# Antibody swaps against a bacterial ABM domain

The target is a bacterial ABM domain-containing protein. Its site is a largely helical surface where basic side chains lie among hydrophobic ones.

Target sequence: MLVVNRFRVPLEEGETFRAELETAHVALAACVGYVDGEIGRNVDEPGLWVLTTRWENVGSYRRALSSYDVKLRAVMVLSRAIEEPSAYEPAGPGTTLNIESTRSLG

Starting antibody Fv: VH: QVQLVQSGAEVKKPGASVKVSCKAFGYTFTDYGIHWVRQAPGQGLEWVGWIIPENGFSRYAQKFQGRVTMTRDTSISTAYMELSRLRSDDTAVYYCARDMKDIFDILESWGQGTMVTVSS VL: DIQMTQSPSSVSASVGDRVTIACQASQYISDFLNWYQQRPGKAPQLLIYKATTLHSGVPSRFSGSGSGTDFTLTINSLQPEDFATYYCQQAGGIDPTFGGGTKLEIK

Co-folded model of the target and the binder:
């Protein structure tokens, strides 16, 4: 599972945000089912940041979000992300597409 | 034995504010998250927000953003919820609830509830 | 937010009956689904967490099942003290949300 969170941050806050996002990343990296991740900043728009993480499955990602340590150390930063769907199933060569329709109960 | 004891019932007029307290007993107050959940008469449960007593960070349901403030006093093991600009549809029982150990969003222990009535 | 749809909204049953209550999430939440019981005039109480795990002191006649988006609470051999309202609540998103509730009434 791929998770992509993007952030719009004022340039003057960049170093503070970098430190906060790294703390959030460390908390996520300590969770069961975490595979890897990376923090990036857009080369054309330096106020645009990204955190990418990989997880064994959606369940491990959802479980990480409910852990006390992630709530304590990460959620305040993660809640600043641009409001958009963040979780992606892998779709590269040799993968099986498992999601056939938009999930909605409305 | 874990216990959450809330302040008494309140009657308020529209436009006023109310502050409800939740005192924790029988555990280390700073080790667990505290949620606030309300229930209007004859209605279901509605999550209002949470606070992490260790650092004071809080998060509110979007519906309450700008009207609710959650605080705590760790010296007396007490959490607070203040709701401002009250409307008649804020009439509800307000509960505090504590998370299960190490896991957020599993509301293991509940206070007795505080009835807040908003009427003109 | 993840929306929770609970059905039925009410059910009438007799002591000794088997009752099943359904809960559906608008997004995949794995097993992060909790069940609460609320007796009239009382605070809610945790019954089941992580879809299937009975909380301490909960009678074995209660059971939970499901994963992903579809969940069920089952009460086998209904007892007089089980007449209450039951709520599901998801813990798989950033913010928790509750289902609308199912009122279980004595027939």
């Amino acid at each position: 599972m791929l998770v992509v969170n993007r952030f719009r941050v004022p340039l003057e806050e960049g170093e503070t945000f970098r430190a906060e996002l790294e703390t959030a990343h460390v908390a996520l990296a300590a969770c069961v089912g975490y595979v890897d991740g990376e923090i990036g900043r857009n080369v054309d728009e330096p106020g645009l940041w990204v955190l990418t993480t990989r997880w064994e499955n959606v369940g491990s990602y959802r479980r990480a979000l409910s852990s006390y340590d992630v709530k304590l150390r990460a959620v305040m930063v993660l809640s600043r992300a641009i409001e958009e769907p963040s979780a992606y199933e892998p779709a590269g060569p040799g993968t099986t597409l498992n999601i056939e329709s938009t999930r909605s109960l409305g | 034995q874990v216990q959450l004891v809330q302040s008494g019932a309140e009657v308020k007029k529209p436009g006023a504010s109310v502050k409800v307290s939740c005192k924790a007993f029988g555990y280390t107050f700073t080790d667990y998250g505290i949620h606030w959940v309300r229930q209007a008469p004859g209605q279901g449960l509605e999550w209002v927000g949470w606070i992490i007593p260790e650092n004071g960070f809080s998060r509110y349901a979007q519906k309450f953003q700008g009207r609710v403030t959650m605080t705590r006093d760790t010296s007396i093991s007490t959490a607070y919820m203040e709701l401002s600009r009250l409307r008649s549809d804020d009439t509800a029982v307000y509960y505090c609830a504590r998370d299960m150990k190490d896991i957020f969003d599993i509301l293991e222990s509940w206070g007795q509830g505080t009835m807040v009535t908003v009427s003109s | 937010d993840i929306q929770m749809t609970q059905s039925p909204s009410s059910v009438s049953a007799s002591v000794g009956d088997r009752v099943t209550i359904a809960c559906q999430a608008s997004q995949y939440i794995s097993d992060f689904l909790n069940w609460y019981q609320q007796r009239p005039g009382k605070a809610p109480q945790l019954l089941i967490y992580k879809a299937t795990t009975l909380h301490s002191g909960v009678p074995s006649r209660f059971s939970g099942s499901g994963s992903g988006t579809d969940f069920t609470l089952t009460i086998n051999s209904l007892q007089p003290e089980d007449f209450a309202t039951y709520y599901c609540q998801q813990a798989g998103g950033i913010d928790p949300t509750f289902g609308g509730g199912t009122k279980l009434e004595i027939k």

Every structure and binding effect here is computed, and none is an experimental finding. Binder residues are marked heavy or light, and numbering runs sequentially along each chain.

## Methionine in place of heavy Ile52, tryptophan in place of light Gly92

Is my colleague right that this variant binds more poorly than the start?

Prediction: Yes, binding weakens. Heavy Ile52, in CDR-H2, rests against target Lys71 and Leu72, while light Gly92, in CDR-L3, grazes target Arg62 and Leu65. The variant cannot be placed reliably, so neither swap can be singled out. The start remains the running best.

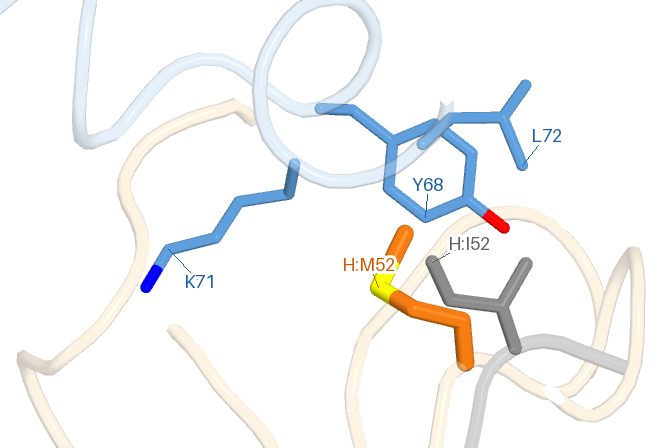
Methionine in place of heavy Ile52 near target Tyr68, Lys71 and Leu72, with the old side chain gray, the new orange and the target's residues blue. Here and below, any dashes link polar atoms that lie close in one sampled model; the discussion ignores those that don't recur across predictions.

## Tryptophan in place of heavy Phe57, leucine in place of heavy Phe104

What is the call on this pair: keep, cut or indifferent?

Prediction: Cut; binding worsens. Heavy Phe57 in CDR-H2 meets target Met76. Heavy Phe104 in CDR-H3 lies against target Tyr68 and Lys71 and hydrogen-bonds to target Ser66, backbone to backbone. No dependable pose emerges; either phenyl ring may fit better than its replacement.

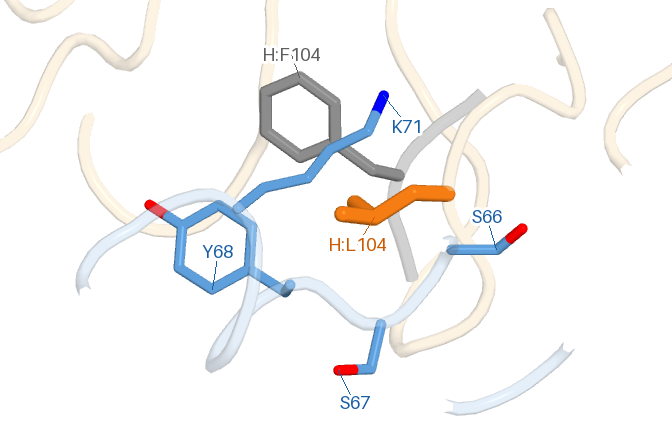
Leucine in place of heavy Phe104, near target Ser66, Tyr68 and Lys71.

## Valine in place of heavy Thr30, leucine in place of heavy Phe104

Should we expect this variant to keep, gain or lose binding?

Prediction: Likely to lose it. Heavy Thr30 in CDR-H1 only brushes target Tyr68, and the new contacts are uncertain. Two rejected variants now share heavy Leu104, suggesting, without isolating it, that leucine cannot replace the broad aromatic face.

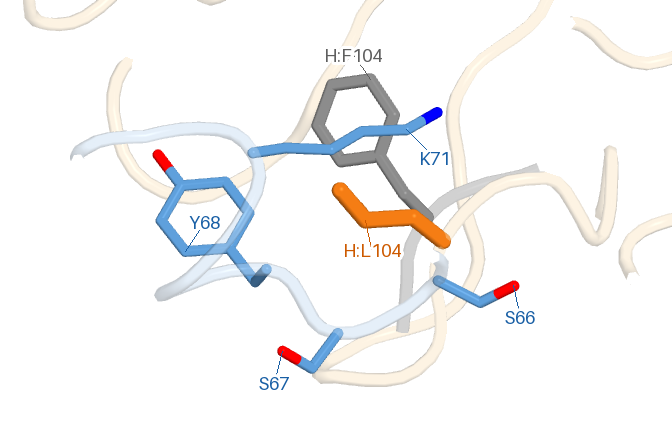
Leucine in place of heavy Phe104, beside target Ser66, Ser67, Tyr68 and Lys71.

## Asparagine in place of heavy Asp99

Is binding lost with this swap?

Prediction: No, it rises greatly. Heavy Asp99 in CDR-H3 has no lasting target contact, and asparagine merely grazes target Tyr68. Elsewhere, heavy Glu54 now meets target Leu72, light Ile94 meets target Leu65, and light Ala91 gains a backbone hydrogen bond to target Ser66. Removing a charge while keeping the shape may help the loops settle. This becomes the running best.

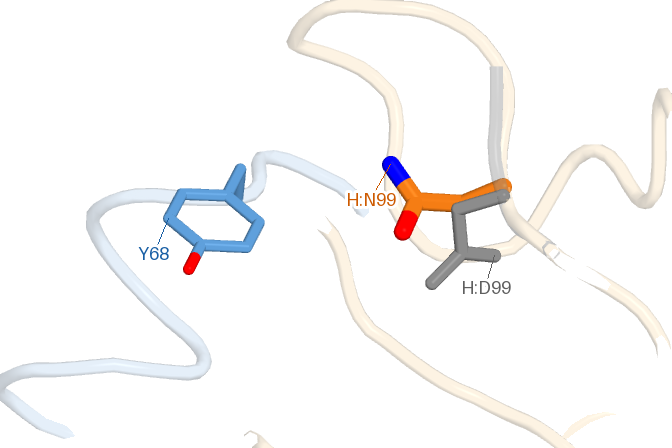
Asparagine in place of heavy Asp99, near target Tyr68.

## Glutamine in place of heavy Ile52, methionine in place of light Tyr28

With these swaps, does the binder hold on any differently?

Prediction: Yes, it loses much of its hold. Light Tyr28 in CDR-L1 lies against target Val58 and Arg103, with a backbone hydrogen bond to target Arg62. At heavy 52, polar glutamine may suit target Leu72 poorly, but there is no trustworthy pose to confirm this. Both swaps are dropped.

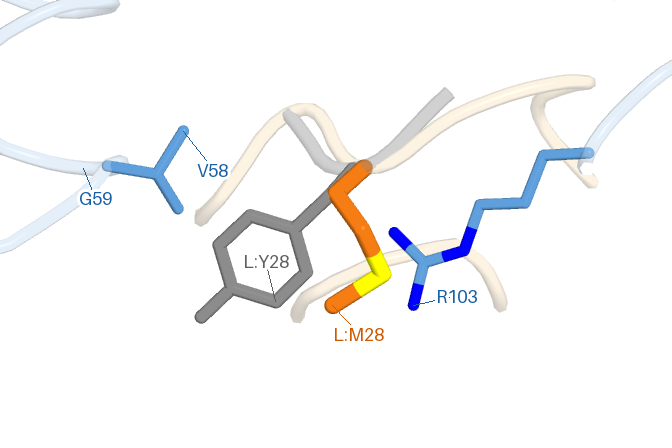
Methionine in place of light Tyr28, overlaid on the earlier pose near target Val58, Gly59 and Arg103.

## Methionine in place of heavy Trp50, leucine in place of heavy Asp102

What is the verdict: tighter, looser or the same?

Prediction: Far looser, so neither stays. Heavy Trp50 in CDR-H2 presses on target Val75, whereas methionine finds no stable partner. In CDR-H3, heavy Leu102 keeps aspartate's backbone hydrogen bond to target Tyr68. The missing indole ring is thus the likelier cause, though the swaps come together.

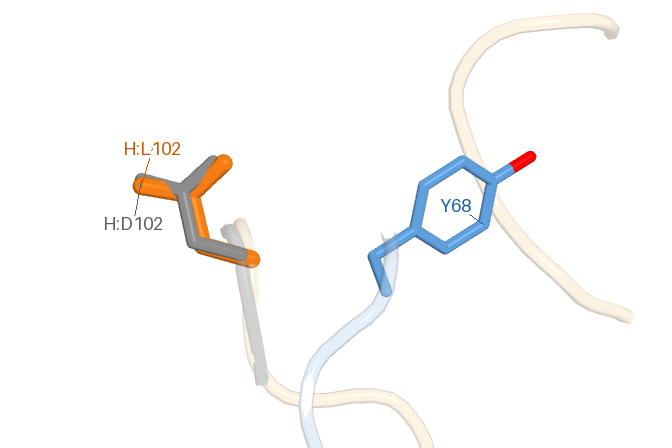
Leucine in place of heavy Asp102, near target Tyr68.

## Serine in place of heavy Tyr32, arginine in place of heavy Phe104

Is it true, as my colleague thinks, that this variant binds more poorly than the running best?

Prediction: Yes, far more poorly. Heavy Tyr32 in CDR-H1 only skims target Tyr68. Arginine at heavy 104 would trade aromatic packing for a positive charge near target Lys71. Repulsion is plausible, but the variant has no reliable placement and is set aside.

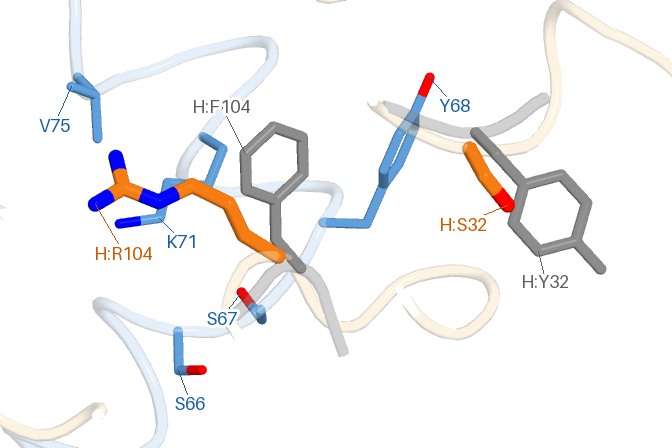
Arginine in place of heavy Phe104 and serine in place of heavy Tyr32, overlaid on the earlier pose near target Ser66, Tyr68 and Lys71.

## Isoleucine in place of heavy Glu54

Your call on this swap: keep, cut or indifferent?

Prediction: Indifferent; binding is flat. This CDR-H2 glutamate leans on target Leu72, while isoleucine only brushes target Tyr68 and Leu72. Heavy Thr30 also loses a backbone hydrogen bond to target Tyr68. These contacts seem dispensable, and glutamate stays.

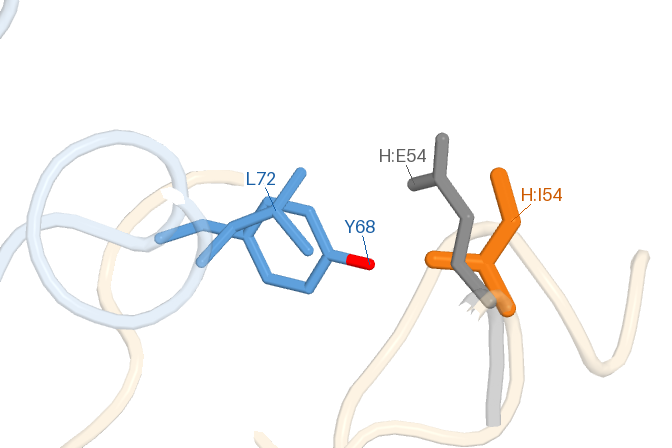
Isoleucine in place of heavy Glu54, near target Tyr68 and Leu72.

## Leucine in place of light Phe32, glycine in place of light Ala91

Is this variant expected to keep, gain or lose binding?

Prediction: Likely to gain. In CDR-L1, light Phe32 contacts target Arg63 and Ser66; leucine instead contacts target Arg62 and Arg63. Light Gly91 in CDR-L3 retains the backbone bond to target Ser66, and light Ile94 trades target Leu65 for Val75. Smaller residues may let the light chain seat better. The pair shares the credit and joins the running best.

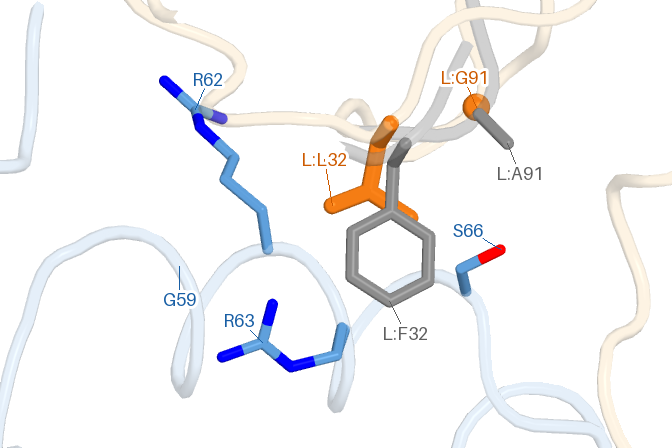
Leucine in place of light Phe32 and glycine in place of light Ala91, near target Arg62, Arg63 and Ser66.

## Glutamate in place of heavy Ile103

Does this swap cost binding?

Prediction: No, binding is preserved. Either CDR-H3 residue only grazes target Ser66, so the charge finds no evident partner. Light Gly91 loses its bond to target Ser66 and light Ile94 its contact with target Val75, at no clear cost. Isoleucine stays.

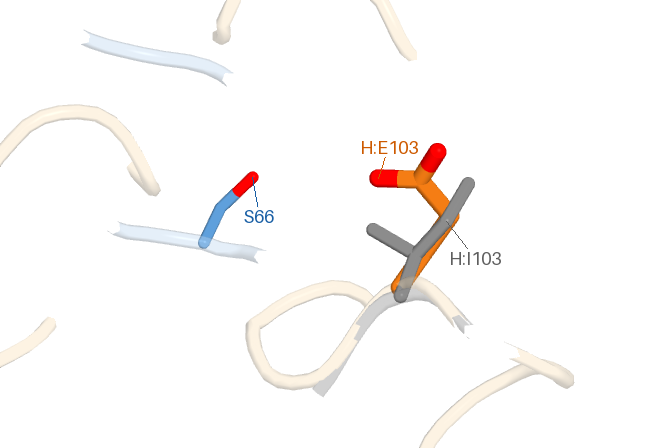
Glutamate in place of heavy Ile103, near target Ser66.

## Glutamate in place of heavy Asp102

If we make this swap, does the hold change?

Prediction: Not really. Both residues hydrogen-bond to target Tyr68 through backbone atoms, which a longer side chain need not disturb. The running best is unchanged.

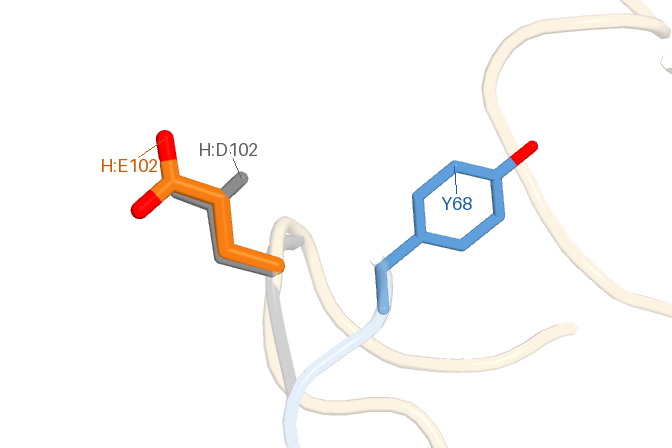
Glutamate in place of heavy Asp102, near target Tyr68.

## Valine in place of light Gly92

Tighter, looser or the same?

Prediction: About the same. Glycine's backbone hydrogen bond to target Arg62 gives way to valine packing there, and heavy Trp50 reaches target Lys71. Hydrogen bonds from heavy Arg59 to target Ser79 and light Tyr28 to target Arg62 disappear. Gains and losses may cancel; glycine stays.

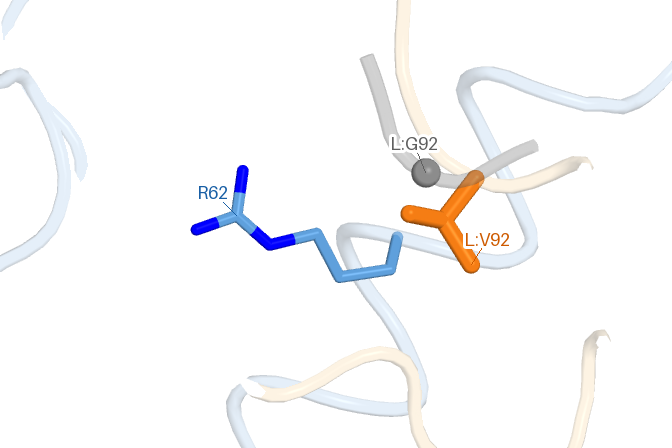
Valine in place of light Gly92, near target Arg62.

## Phenylalanine in place of heavy Asn55, tryptophan in place of heavy Asp102

My colleague expects poorer binding than the running best; do you agree?

Prediction: No, it binds more strongly, and both swaps carry forward. Heavy 55 in CDR-H2 still contacts target Leu72, now with a hydrophobic ring that plausibly suits leucine better. Heavy Trp102 gives up the backbone bond to target Tyr68 and just skims target Ser66.

Heavy Trp50 gains target Lys71, heavy Phe57 gains target Leu72, and heavy Asp105 adds a backbone bond to target Ser66, while contacts from heavy Thr30, heavy Glu54 and light Gly91 lapse. Neither swap can take sole credit.

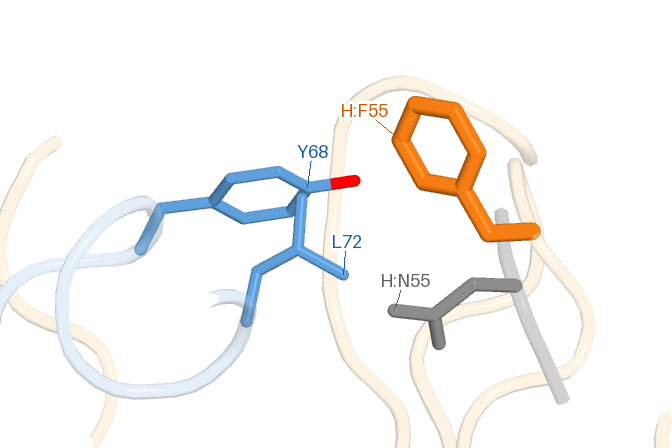
Phenylalanine in place of heavy Asn55, near target Tyr68 and Leu72.

## Tryptophan in place of light Ile94

Would you expect binding to be kept, gained or lost?

Prediction: Likely to decline. This CDR-L3 isoleucine nestles against target Val75, Leu78 and Ser79. Tryptophan keeps the last two and the backbone bond to target Lys71, but exchanges target Val75 for Leu65, as heavy Arg59 picks up target Val75. The contacts do not clearly explain the decline, though bulk may. Isoleucine stays.

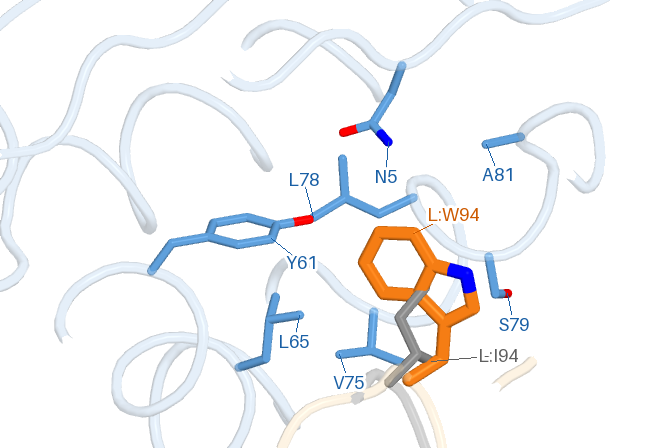
Tryptophan in place of light Ile94, near target Leu65, Val75, Leu78 and Ser79.

## Serine in place of heavy Trp50, tyrosine in place of heavy Asp105

Is binding lost with this pair?

Prediction: Yes, it falls sharply. Heavy Trp50 covers target Lys71 and Val75. Heavy Asp105 in CDR-H3 forms a salt bridge with that lysine and hydrogen-bonds to target Ser66. Serine lacks the surface and tyrosine the charge, so either could matter. No convincing pose results, and both are dropped.

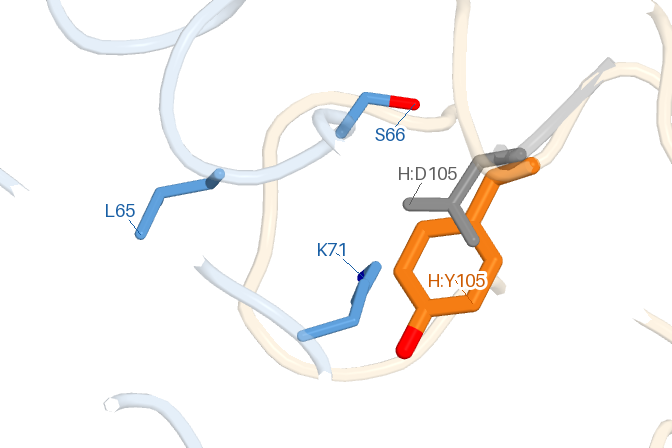
Tyrosine in place of heavy Asp105, overlaid on the earlier pose near target Leu65, Ser66 and Lys71.

## Aspartate in place of heavy Trp50, glutamate in place of light Ile29

Does this variant hold onto the target any differently?

Prediction: Yes, far more weakly, so it is set aside. Light Ile29 in CDR-L1 hardly reaches target Arg62, while heavy Asp50 would put a charge by hydrophobic target Val75. The new pose is unresolved. All three replacements of heavy Trp50 accompany large predicted losses, although each comes with a second swap.

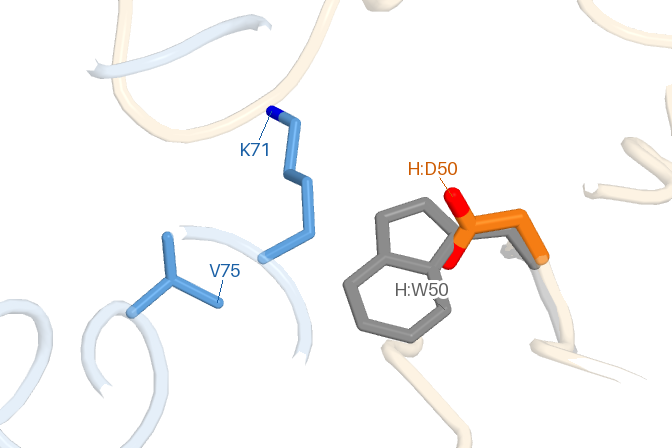
Aspartate in place of heavy Trp50, overlaid on the earlier pose near target Lys71 and Val75.

## Glutamate in place of light Tyr28, leucine in place of light Gly93

Your verdict on this pair: tighter, looser or the same?

Prediction: Much the same, and neither is adopted. Light Glu28 keeps tyrosine's contacts, touches target Arg103 and forms a salt bridge with target Arg62. Light 93 in CDR-L3 remains peripheral. Light Asp1 approaches like-charged target Glu83, perhaps offsetting the bridge. This tolerance hints that heavy Gln52, more than light Met28, hurt their shared variant.

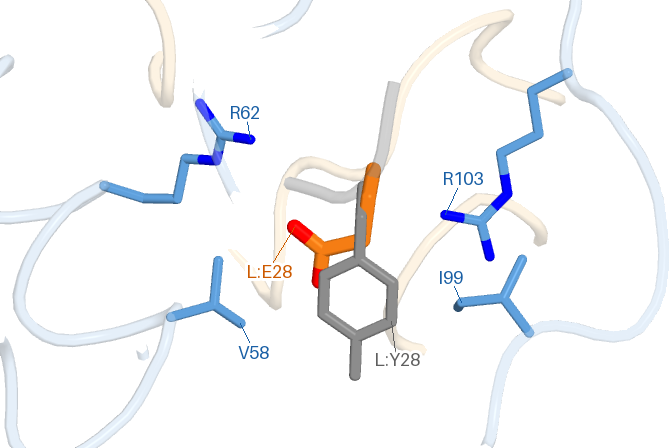
Glutamate in place of light Tyr28, near target Val58, Arg62 and Arg103.

## Aspartate in place of heavy Trp102, leucine in place of light Ile94

Is my colleague right to expect poorer binding here?

Prediction: No, binding is comparable, and the running best stands. Heavy Asp102 skims target Ser66 as tryptophan does. Light Leu94 keeps isoleucine's contacts and adds target Leu65, while heavy Phe104 gains contacts with target Ser66. This points toward heavy Phe55 behind the earlier paired gain, though the leucine could mask a cost.

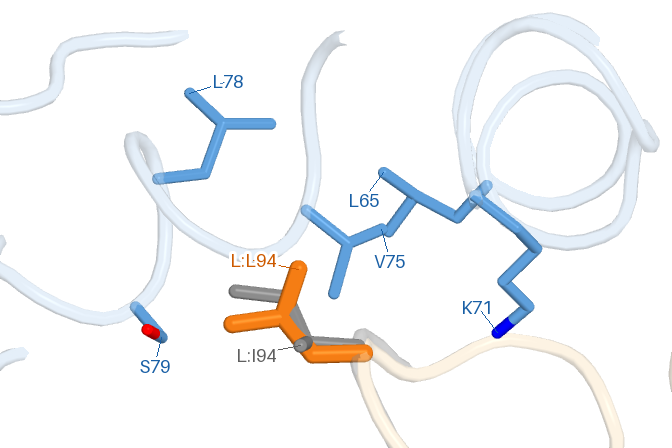
Leucine in place of light Ile94, near target Leu65, Val75, Leu78 and Ser79.

## What this target wants from a binder

The overall best carries heavy Phe55, Asn99 and Trp102 with light Leu32 and Gly91, and is predicted to bind far better than the start.

Final sequence: VH: QVQLVQSGAEVKKPGASVKVSCKAFGYTFTDYGIHWVRQAPGQGLEWVGWIIPEFGFSRYAQKFQGRVTMTRDTSISTAYMELSRLRSDDTAVYYCARNMKWIFDILESWGQGTMVTVSS VL: DIQMTQSPSSVSASVGDRVTIACQASQYISDLLNWYQQRPGKAPQLLIYKATTLHSGVPSRFSGSGSGTDFTLTINSLQPEDFATYYCQQGGGIDPTFGGGTKLEIK

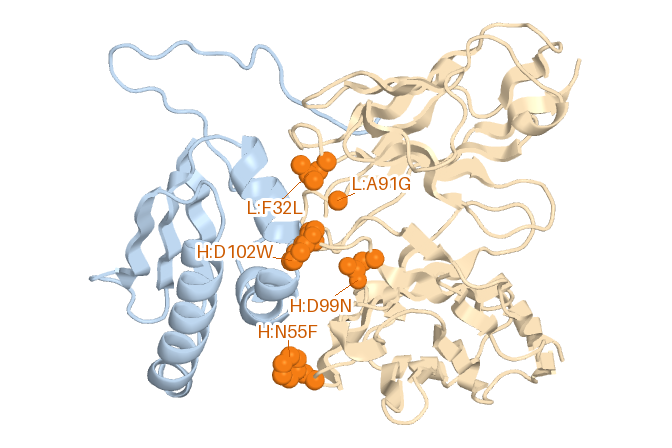
The whole final complex, with the target pale blue, the binder pale orange and side chains that differ from the start as orange spheres.

The predictions favor hydrophobic cover over target Tyr68, Lys71, Leu72, Val75 and Met76: tryptophan at heavy 50, isoleucine at heavy 52, and phenylalanine at heavy 55, 57 and 104. Most of this evidence comes from paired swaps. In the modelled interface, acids meet specific partners, heavy Asp105 with target Lys71 and light Asp31 with target Arg63. At heavy 99, neutral asparagine is strongly favored over aspartate.

On the light chain, the predictions favor leucine at 32 together with glycine at 91, and isoleucine or leucine at 94 against target Val75 and Leu78. Heavy 54, 102 and 103 appear more forgiving. The predictions argue against stripping the ring from heavy 50 or 104, giving up the acid at heavy 105, or placing bulky tryptophan at light 94.